Interviewer: What is the target, and where does the binder sit on it?

Designer: It is a WGR domain-containing protein from Bacteroidales, possibly just one domain of it. The site lies almost entirely on beta strands and mixes hydrophobic and charged side chains. All structures and outcomes here are computed, and none has been checked by experiment.

Interviewer: The target sequence is: MTPRLGQYIFRMISGWWRICQVIDVFTTTQGLPGYAYAEVDGEPEFAREDRELARRRVYELNGWKYRPK

The starting minibinder, of 85 residues, is: MKEEIKEFFEKIGEILGSPEEAEELREELFKEIGKDPEEITVNEVFREFSKKYSGKPMFVEAETPEAAVDAMLDFAERIIKAKRQ

The predicted pose of the binder on its target:
């Protein structure tokens, strides 16, 4: 599912899970969906094994109810 | 240099109206990345491009690699045109 403008996501960047925010949502000239995002200043990075901590942080920032796996 | 990076800078040259300015930009961005040109990816190029023109490194995702590059070009064009206003 394509994230919405302003939605928080997490991505593996340079070896760490980093908290990011979607800053643009668009459709390419080929008609395919895309989005741009940037890291959020001041948010922590998480080790590879701590994916669930990054996921929890994203849920908190989005105002979603976090349910542990 | 990878083919999608050649395509990126060819389009930048068209947008700028100057292939020479696009080549100067490519040299500058490759210098900032500091890797073997054969190992530089288009994602690294776009990260440095967005950092230079908007002050913040950005990332693009789409359903296919071709769509992602197409989106990078669209975004780059919008940034350049906004600065020229």
């Amino acid at each position: 599912m394509t994230p919405r403008l302003g939605q928080y996501i997490f991505r593996m960047i340079s070896g760490w899970w980093r908290i990011c925010q979607v800053i643009d949502v668009f459709t390419t000239t080929q008609g395919l969906p895309g989005y741009a995002y940037a890291e959020v200043d001041g948010e922590p990075e998480f080790a590879r094994e701590d994916r669930e901590l990054a996921r929890r942080r994203v849920y908190e920032l989005n105002g979603w109810k976090y349910r542990p796996k | 240099m990878k083919e999608e990076i050649k395509e990126f800078f060819e389009k930048i040259g068209e947008i700028l109206g100057s292939p020479e300015e696009a080549e100067e930009l490519r040299e500058e961005l490759f210098k900032e990345i500091g890797k073997d040109p054969e190992e530089i990816t288009v994602n690294e190029v776009f990260r440095e491009f967005s950092k230079k023109y908007s002050g913040k490194p950005m990332f693009v995702e789409a359903e296919t690699p071709e769509a992602a590059v197409d989106a990078m070009l669209d975004f780059a064009e919008r940034i350049i045109k906004a600065k020229r206003q």

How do they meet?

Designer: A binder strand pairs with a target strand, with backbone hydrogen bonds from binder F59 and E61 to target Y37 and Y35, respectively. The binder's fourth helix lies against target D24, F26, L32 and A36.

Interviewer: Does E61->D favour binding or disfavour it?

Designer: It is predicted to disfavour it. Binder E61 forms a salt bridge with target R11 and hydrogen bonds to Y35 and Y37. Aspartate keeps the charge but may be too short to reach them, though the variant has no reliable pose to confirm that.

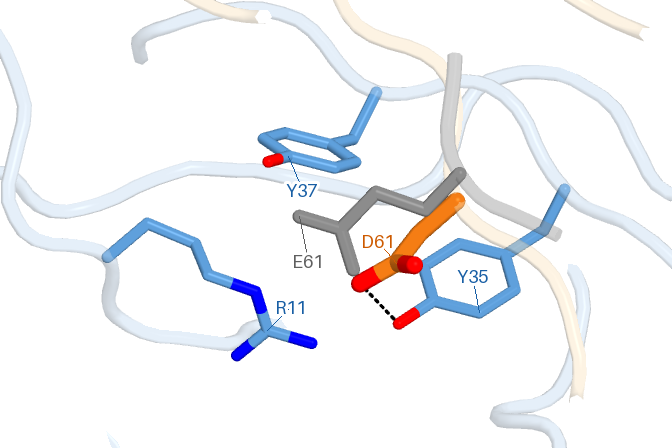
E61->D beside target R11, Y35 and Y37, with the old side chain gray, the new one orange and target residues blue. Here and below, any dashes link polar atoms that lie close in one sampled model; the text goes by what most predictions agree on, which may be fewer bonds.

Interviewer: Would a variant with F59->K, V60->F, E61->Y and A67->L be preferred over the incumbent, the best design so far?

Designer: No, the incumbent is predicted to bind better. The three strand residues originally cover target R11, I13, F26 and Y35 through Y37, while binder A67 touches target L32. The variant cannot be placed confidently, and no single mutation can be blamed.

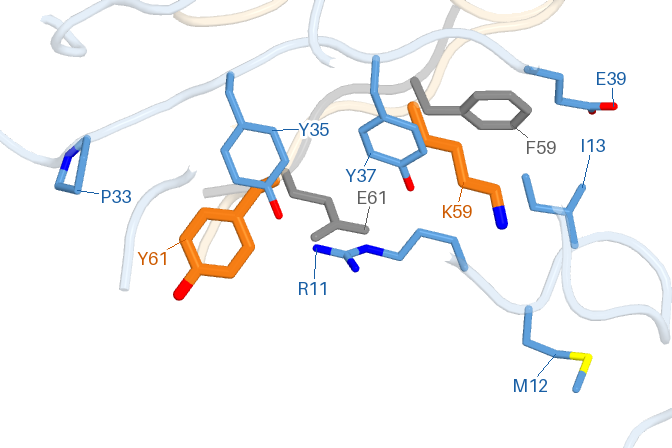
E61->Y and F59->K with target residues including R11, I13, Y35 and Y37.

Interviewer: Should I expect P57->I to leave binding intact, or change it?

Designer: Expect a change for the worse. Binder P57, in the loop before the strand, only grazes target A38, and the variant's pose is uncertain. Proline's rigidity may help position the strand.

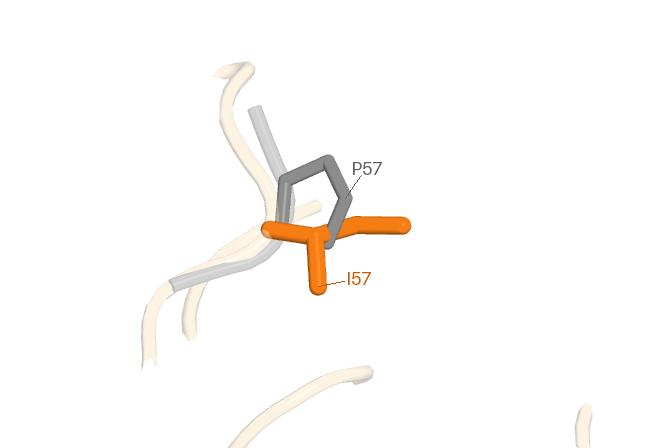
P57->I, with no target residue close enough to draw.

Interviewer: How does R78->M affect the thermodynamic favourability of binding?

Designer: It is predicted to stay about the same. Binder R78, on the fourth helix, forms a salt bridge with target D24, which methionine cannot make. That bridge may be dispensable, but the new pose is too uncertain to say.

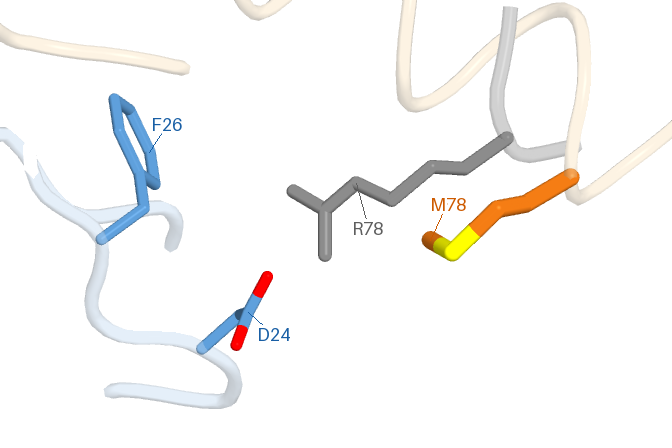
R78->M beside target D24 and F26.

Interviewer: Does E61->Y alone favour binding or disfavour it?

Designer: Neither, the prediction suggests. Tyrosine keeps the backbone hydrogen bond and packing with target Y35 but loses R11 and Y37. Its ring may compensate in a way the short aspartate cannot.

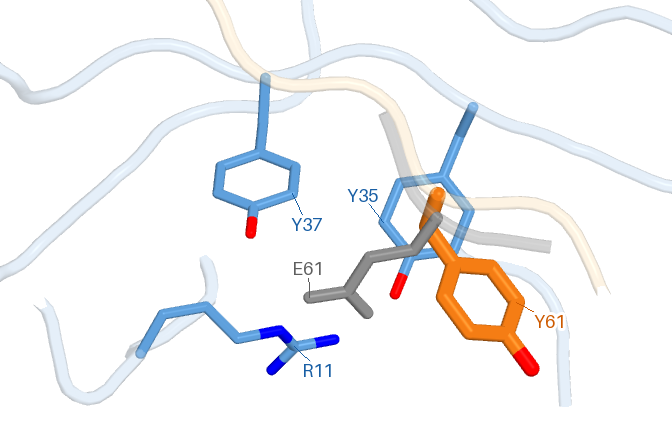
E61->Y beside target R11, Y35 and Y37.

Interviewer: Would the A67->Y variant be preferred for engaging the target?

Designer: No, modelled binding is better for the incumbent, still the starting design. Binder A67 rests against target L32. A bulky ring may crowd that spot, although no dependable pose emerges to show it.

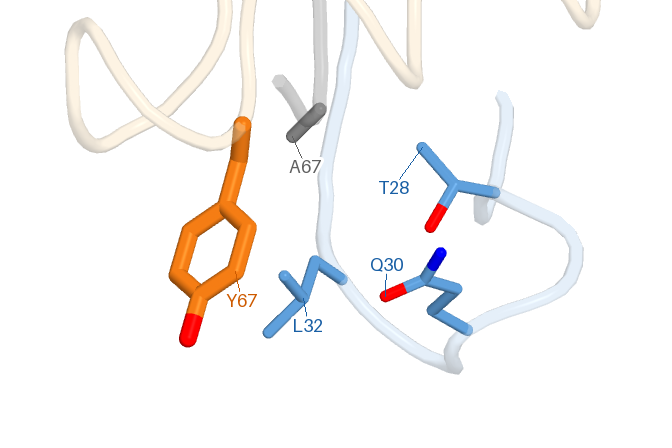
A67->Y beside target T28, Q30 and L32.

Interviewer: Should I expect F59->Q to change binding?

Designer: Expect it to stay roughly intact. Binder F59 lies against target I13 and Y37, while glutamine's placement is unresolved. The phenyl ring itself may contribute little.

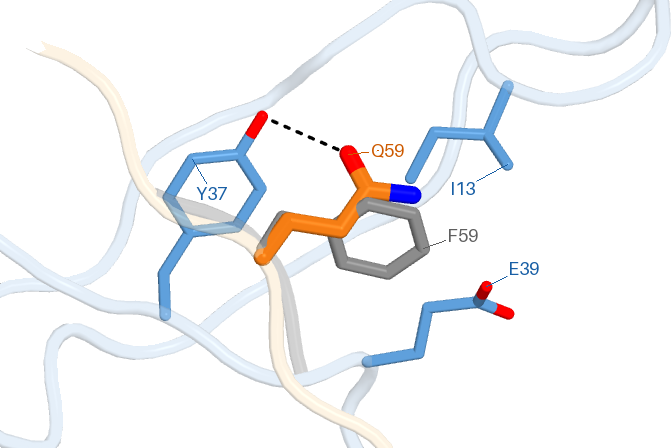
F59->Q beside target I13, Y37 and E39.

Interviewer: What does F59->H do to the favourability of binding?

Designer: It goes up greatly in the prediction, and this becomes the incumbent. Histidine keeps the packing on target I13 and Y37 and the backbone bond to Y37, and adds a hydrogen bond to target E39. A polar ring seems to suit this border between hydrophobic and charged surface. Binder R47 also now touches target I13 and forms a salt bridge with E39, despite coming near the target's positive R18.

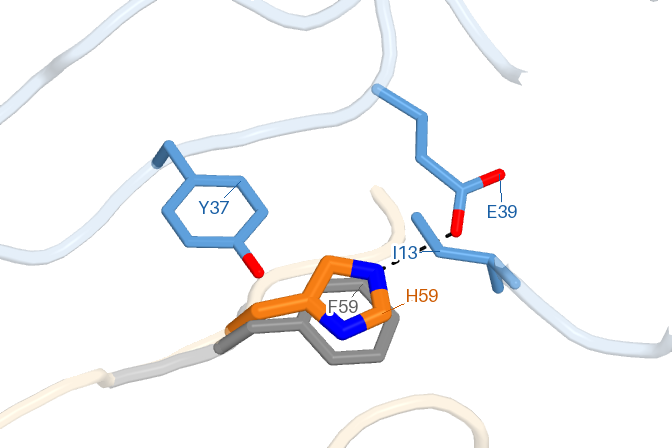
F59->H beside target I13, Y37 and E39.

Interviewer: Does R47->Y favour binding or disfavour it?

Designer: It strongly disfavours predicted binding. Tyrosine at this third-helix position gives up the salt bridge and the packing on target I13, and only brushes target E39. Binder P57 also loses its packing and backbone hydrogen bond with that glutamate. A new contact between binder F75 and target F26 apparently cannot compensate.

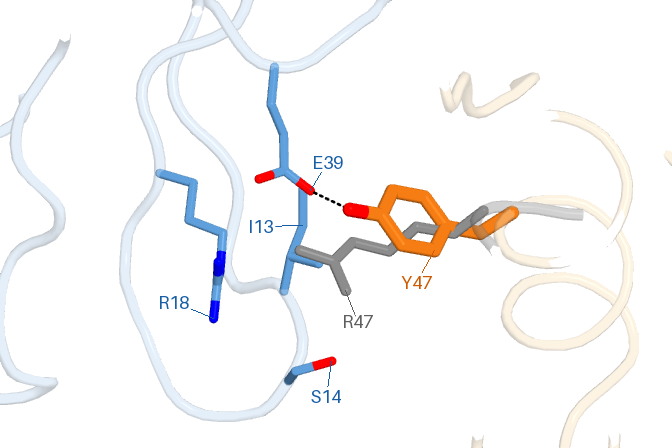
R47->Y beside target I13, S14, R18 and E39.

Interviewer: Would E63->P be preferred over the incumbent?

Designer: Yes, it is predicted to bind better and is carried forward with H59. In the loop after the strand, binder E63 touches target L32 and P33. Proline keeps both and adds T28, while binder F75 gains target I23. Proline probably suits this largely nonpolar patch and may stiffen the loop.

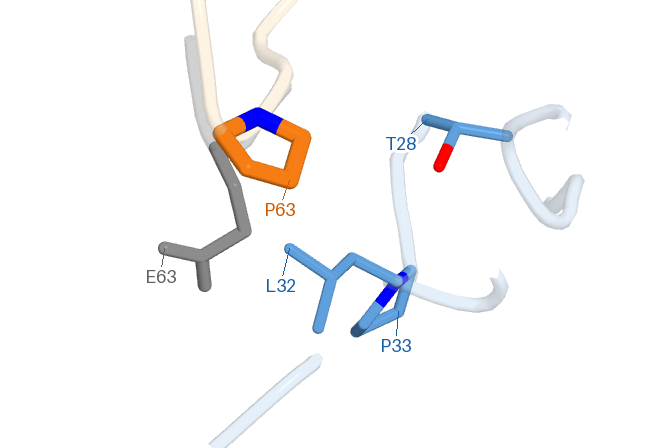
E63->P beside target T28, L32 and P33.

Interviewer: Should I expect P57->A, M58->P, E61->D and A71->P together to leave binding intact, or change it?

Designer: Expect it to become far worse. The original residues meet target E39, I23, R11 and F26, respectively, and the variant has no trustworthy pose. Prolines could disrupt the strand and fourth helix, and E61->D is unfavourable alone in the starting design, but this round cannot separate the effects.

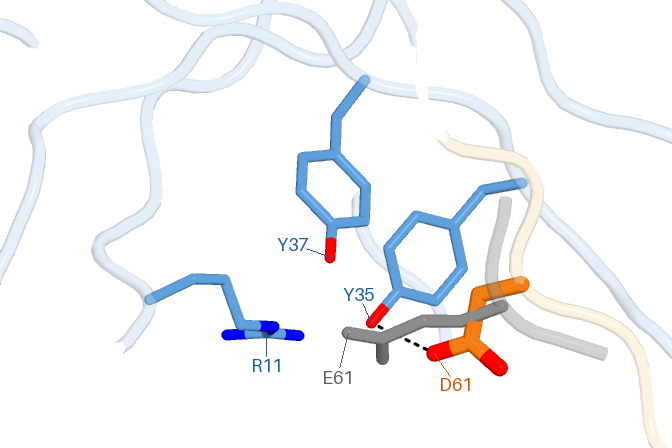
E61->D beside target R11, Y35 and Y37.

Interviewer: How is the favourability of binding affected by L16->I?

Designer: It is essentially unaffected in the prediction, so the incumbent stays. Neither side chain, on the binder's first helix, makes lasting contact with the target.

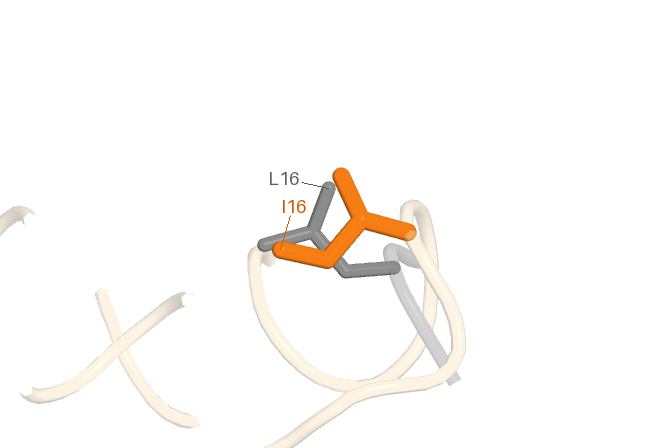
L16->I, with no target residue near enough to show.

Interviewer: Does V60->F favour binding or disfavour it?

Designer: It disfavours it, as modelled. Binder V60, in the strand, sits against target F26, and phenylalanine reaches A36 too. However, binder P63 loses target T28, and binder F75 loses target I23 and D24. The larger ring may wedge its neighbours away.

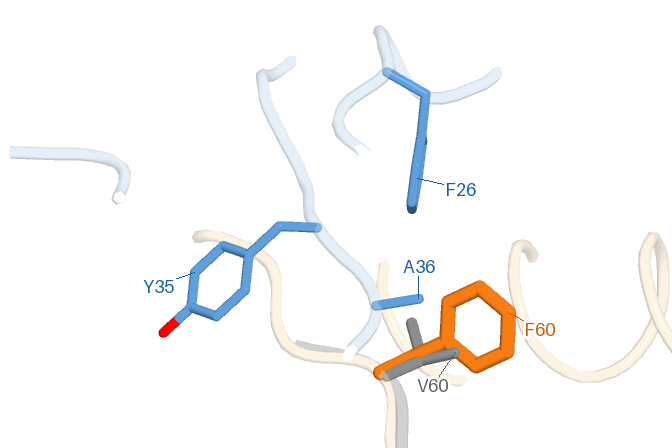
V60->F beside target F26, Y35 and A36.

Interviewer: Would the V42->P variant be preferred?

Designer: No, neither it nor the incumbent is predicted to bind better. Both valine and proline at this third-helix position lack steady target contact, and any strain from proline does not show in the outcome.

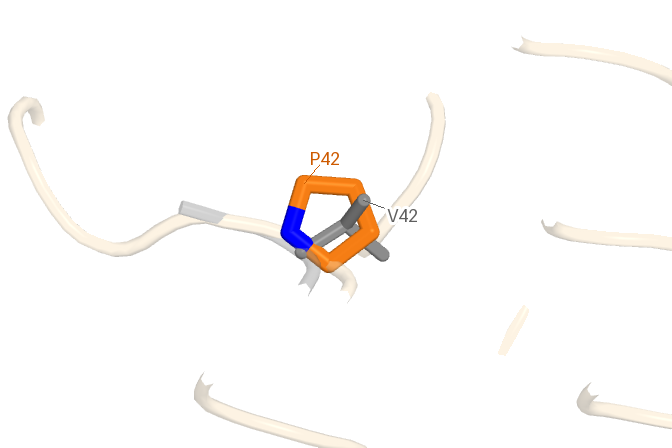
V42->P, with no target residue within drawing distance.

Interviewer: Should I expect the binder mutations E39->G, H59->Q, P63->F and E66->A to change binding?

Designer: Yes, predicted binding is far worse. Glutamine holds target Y37 but loses I13 and the hydrogen bond to target E39. Phenylalanine keeps target L32 but loses T28 and P33, and binder F75 leaves target I23. Binder positions 39 and 66 make no steady contact before or after, so 59 and 63 are likelier causes, though neither is isolated.

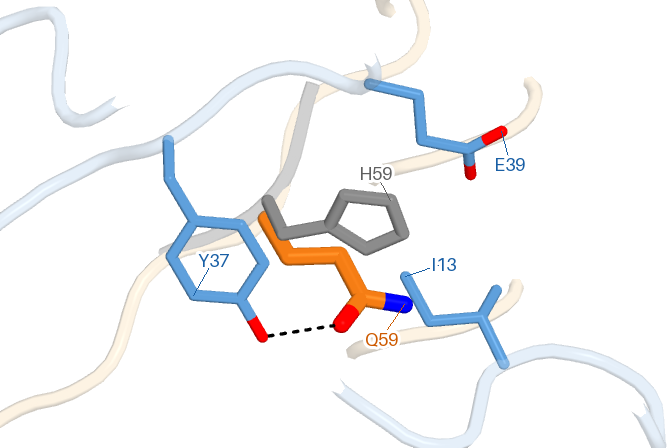
H59->Q beside target I13, Y37 and E39.

Interviewer: How do K31->R, A68->E, F75->M and I79->L together affect the favourability of binding?

Designer: It is predicted to go up, and all four join the incumbent. Binder F75 touches target I23, D24 and A36, whereas methionine keeps only A36. The other three positions, all helical, have no persistent target contact either way. The contacts do not explain this gain, and no one mutation earns the credit.

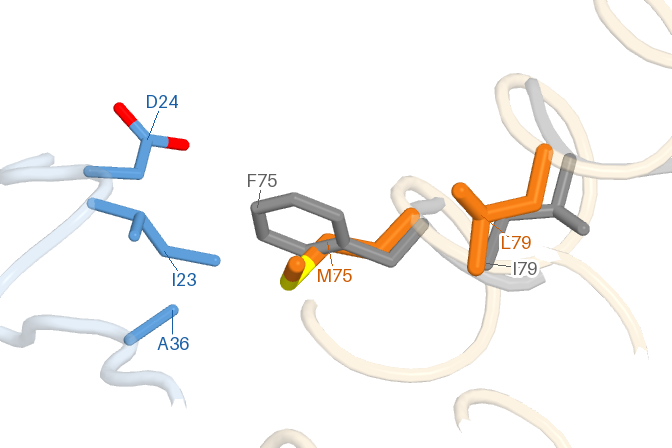
F75->M and I79->L with target I23, D24 and A36.

Interviewer: Does T64->S favour binding or disfavour it?

Designer: Neither, it seems from the prediction, so threonine stays. This binder loop position makes no consistent target contact, with or without the methyl group.

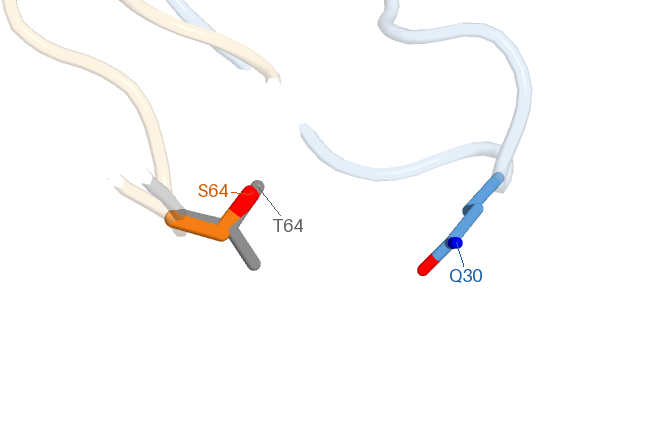
T64->S near target Q30.

Interviewer: Which design is best overall?

Designer: The one carrying K31->R, F59->H, E63->P, A68->E, F75->M and I79->L. It is predicted to bind far better than the start, with a confidently modelled interface. Its sequence is: MKEEIKEFFEKIGEILGSPEEAEELREELFREIGKDPEEITVNEVFREFSKKYSGKPMHVEAPTPEAEVDAMLDMAERLIKAKRQ

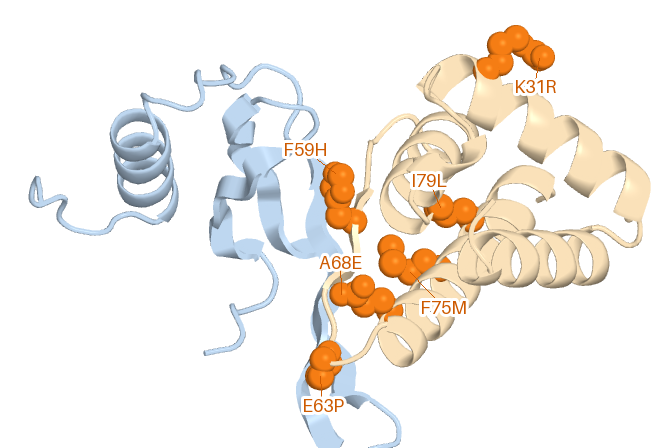
The final complex, with the target pale blue, the binder pale orange and side chains that differ from the start as orange spheres.

Interviewer: What does this target want from a binder?

Designer: The predictions favour a strand paired with target Y35 and Y37, and polar partners around target E39: histidine at binder position 59, arginine at 47 and the backbone of P57. They favour proline at binder 63, against target L32 and P33, and compact side chains at binder 60 and 67. At binder 61, glutamate reaches target R11, though tyrosine does about as well in the starting design. Methionine at binder 75 is supported only alongside its three companion mutations.

They disfavour aspartate at binder 61, isoleucine at 57 and the aromatic replacements tried at 47, 60 and 67. Prolines at 58 and 71 also look risky, although that evidence comes only from a combined round.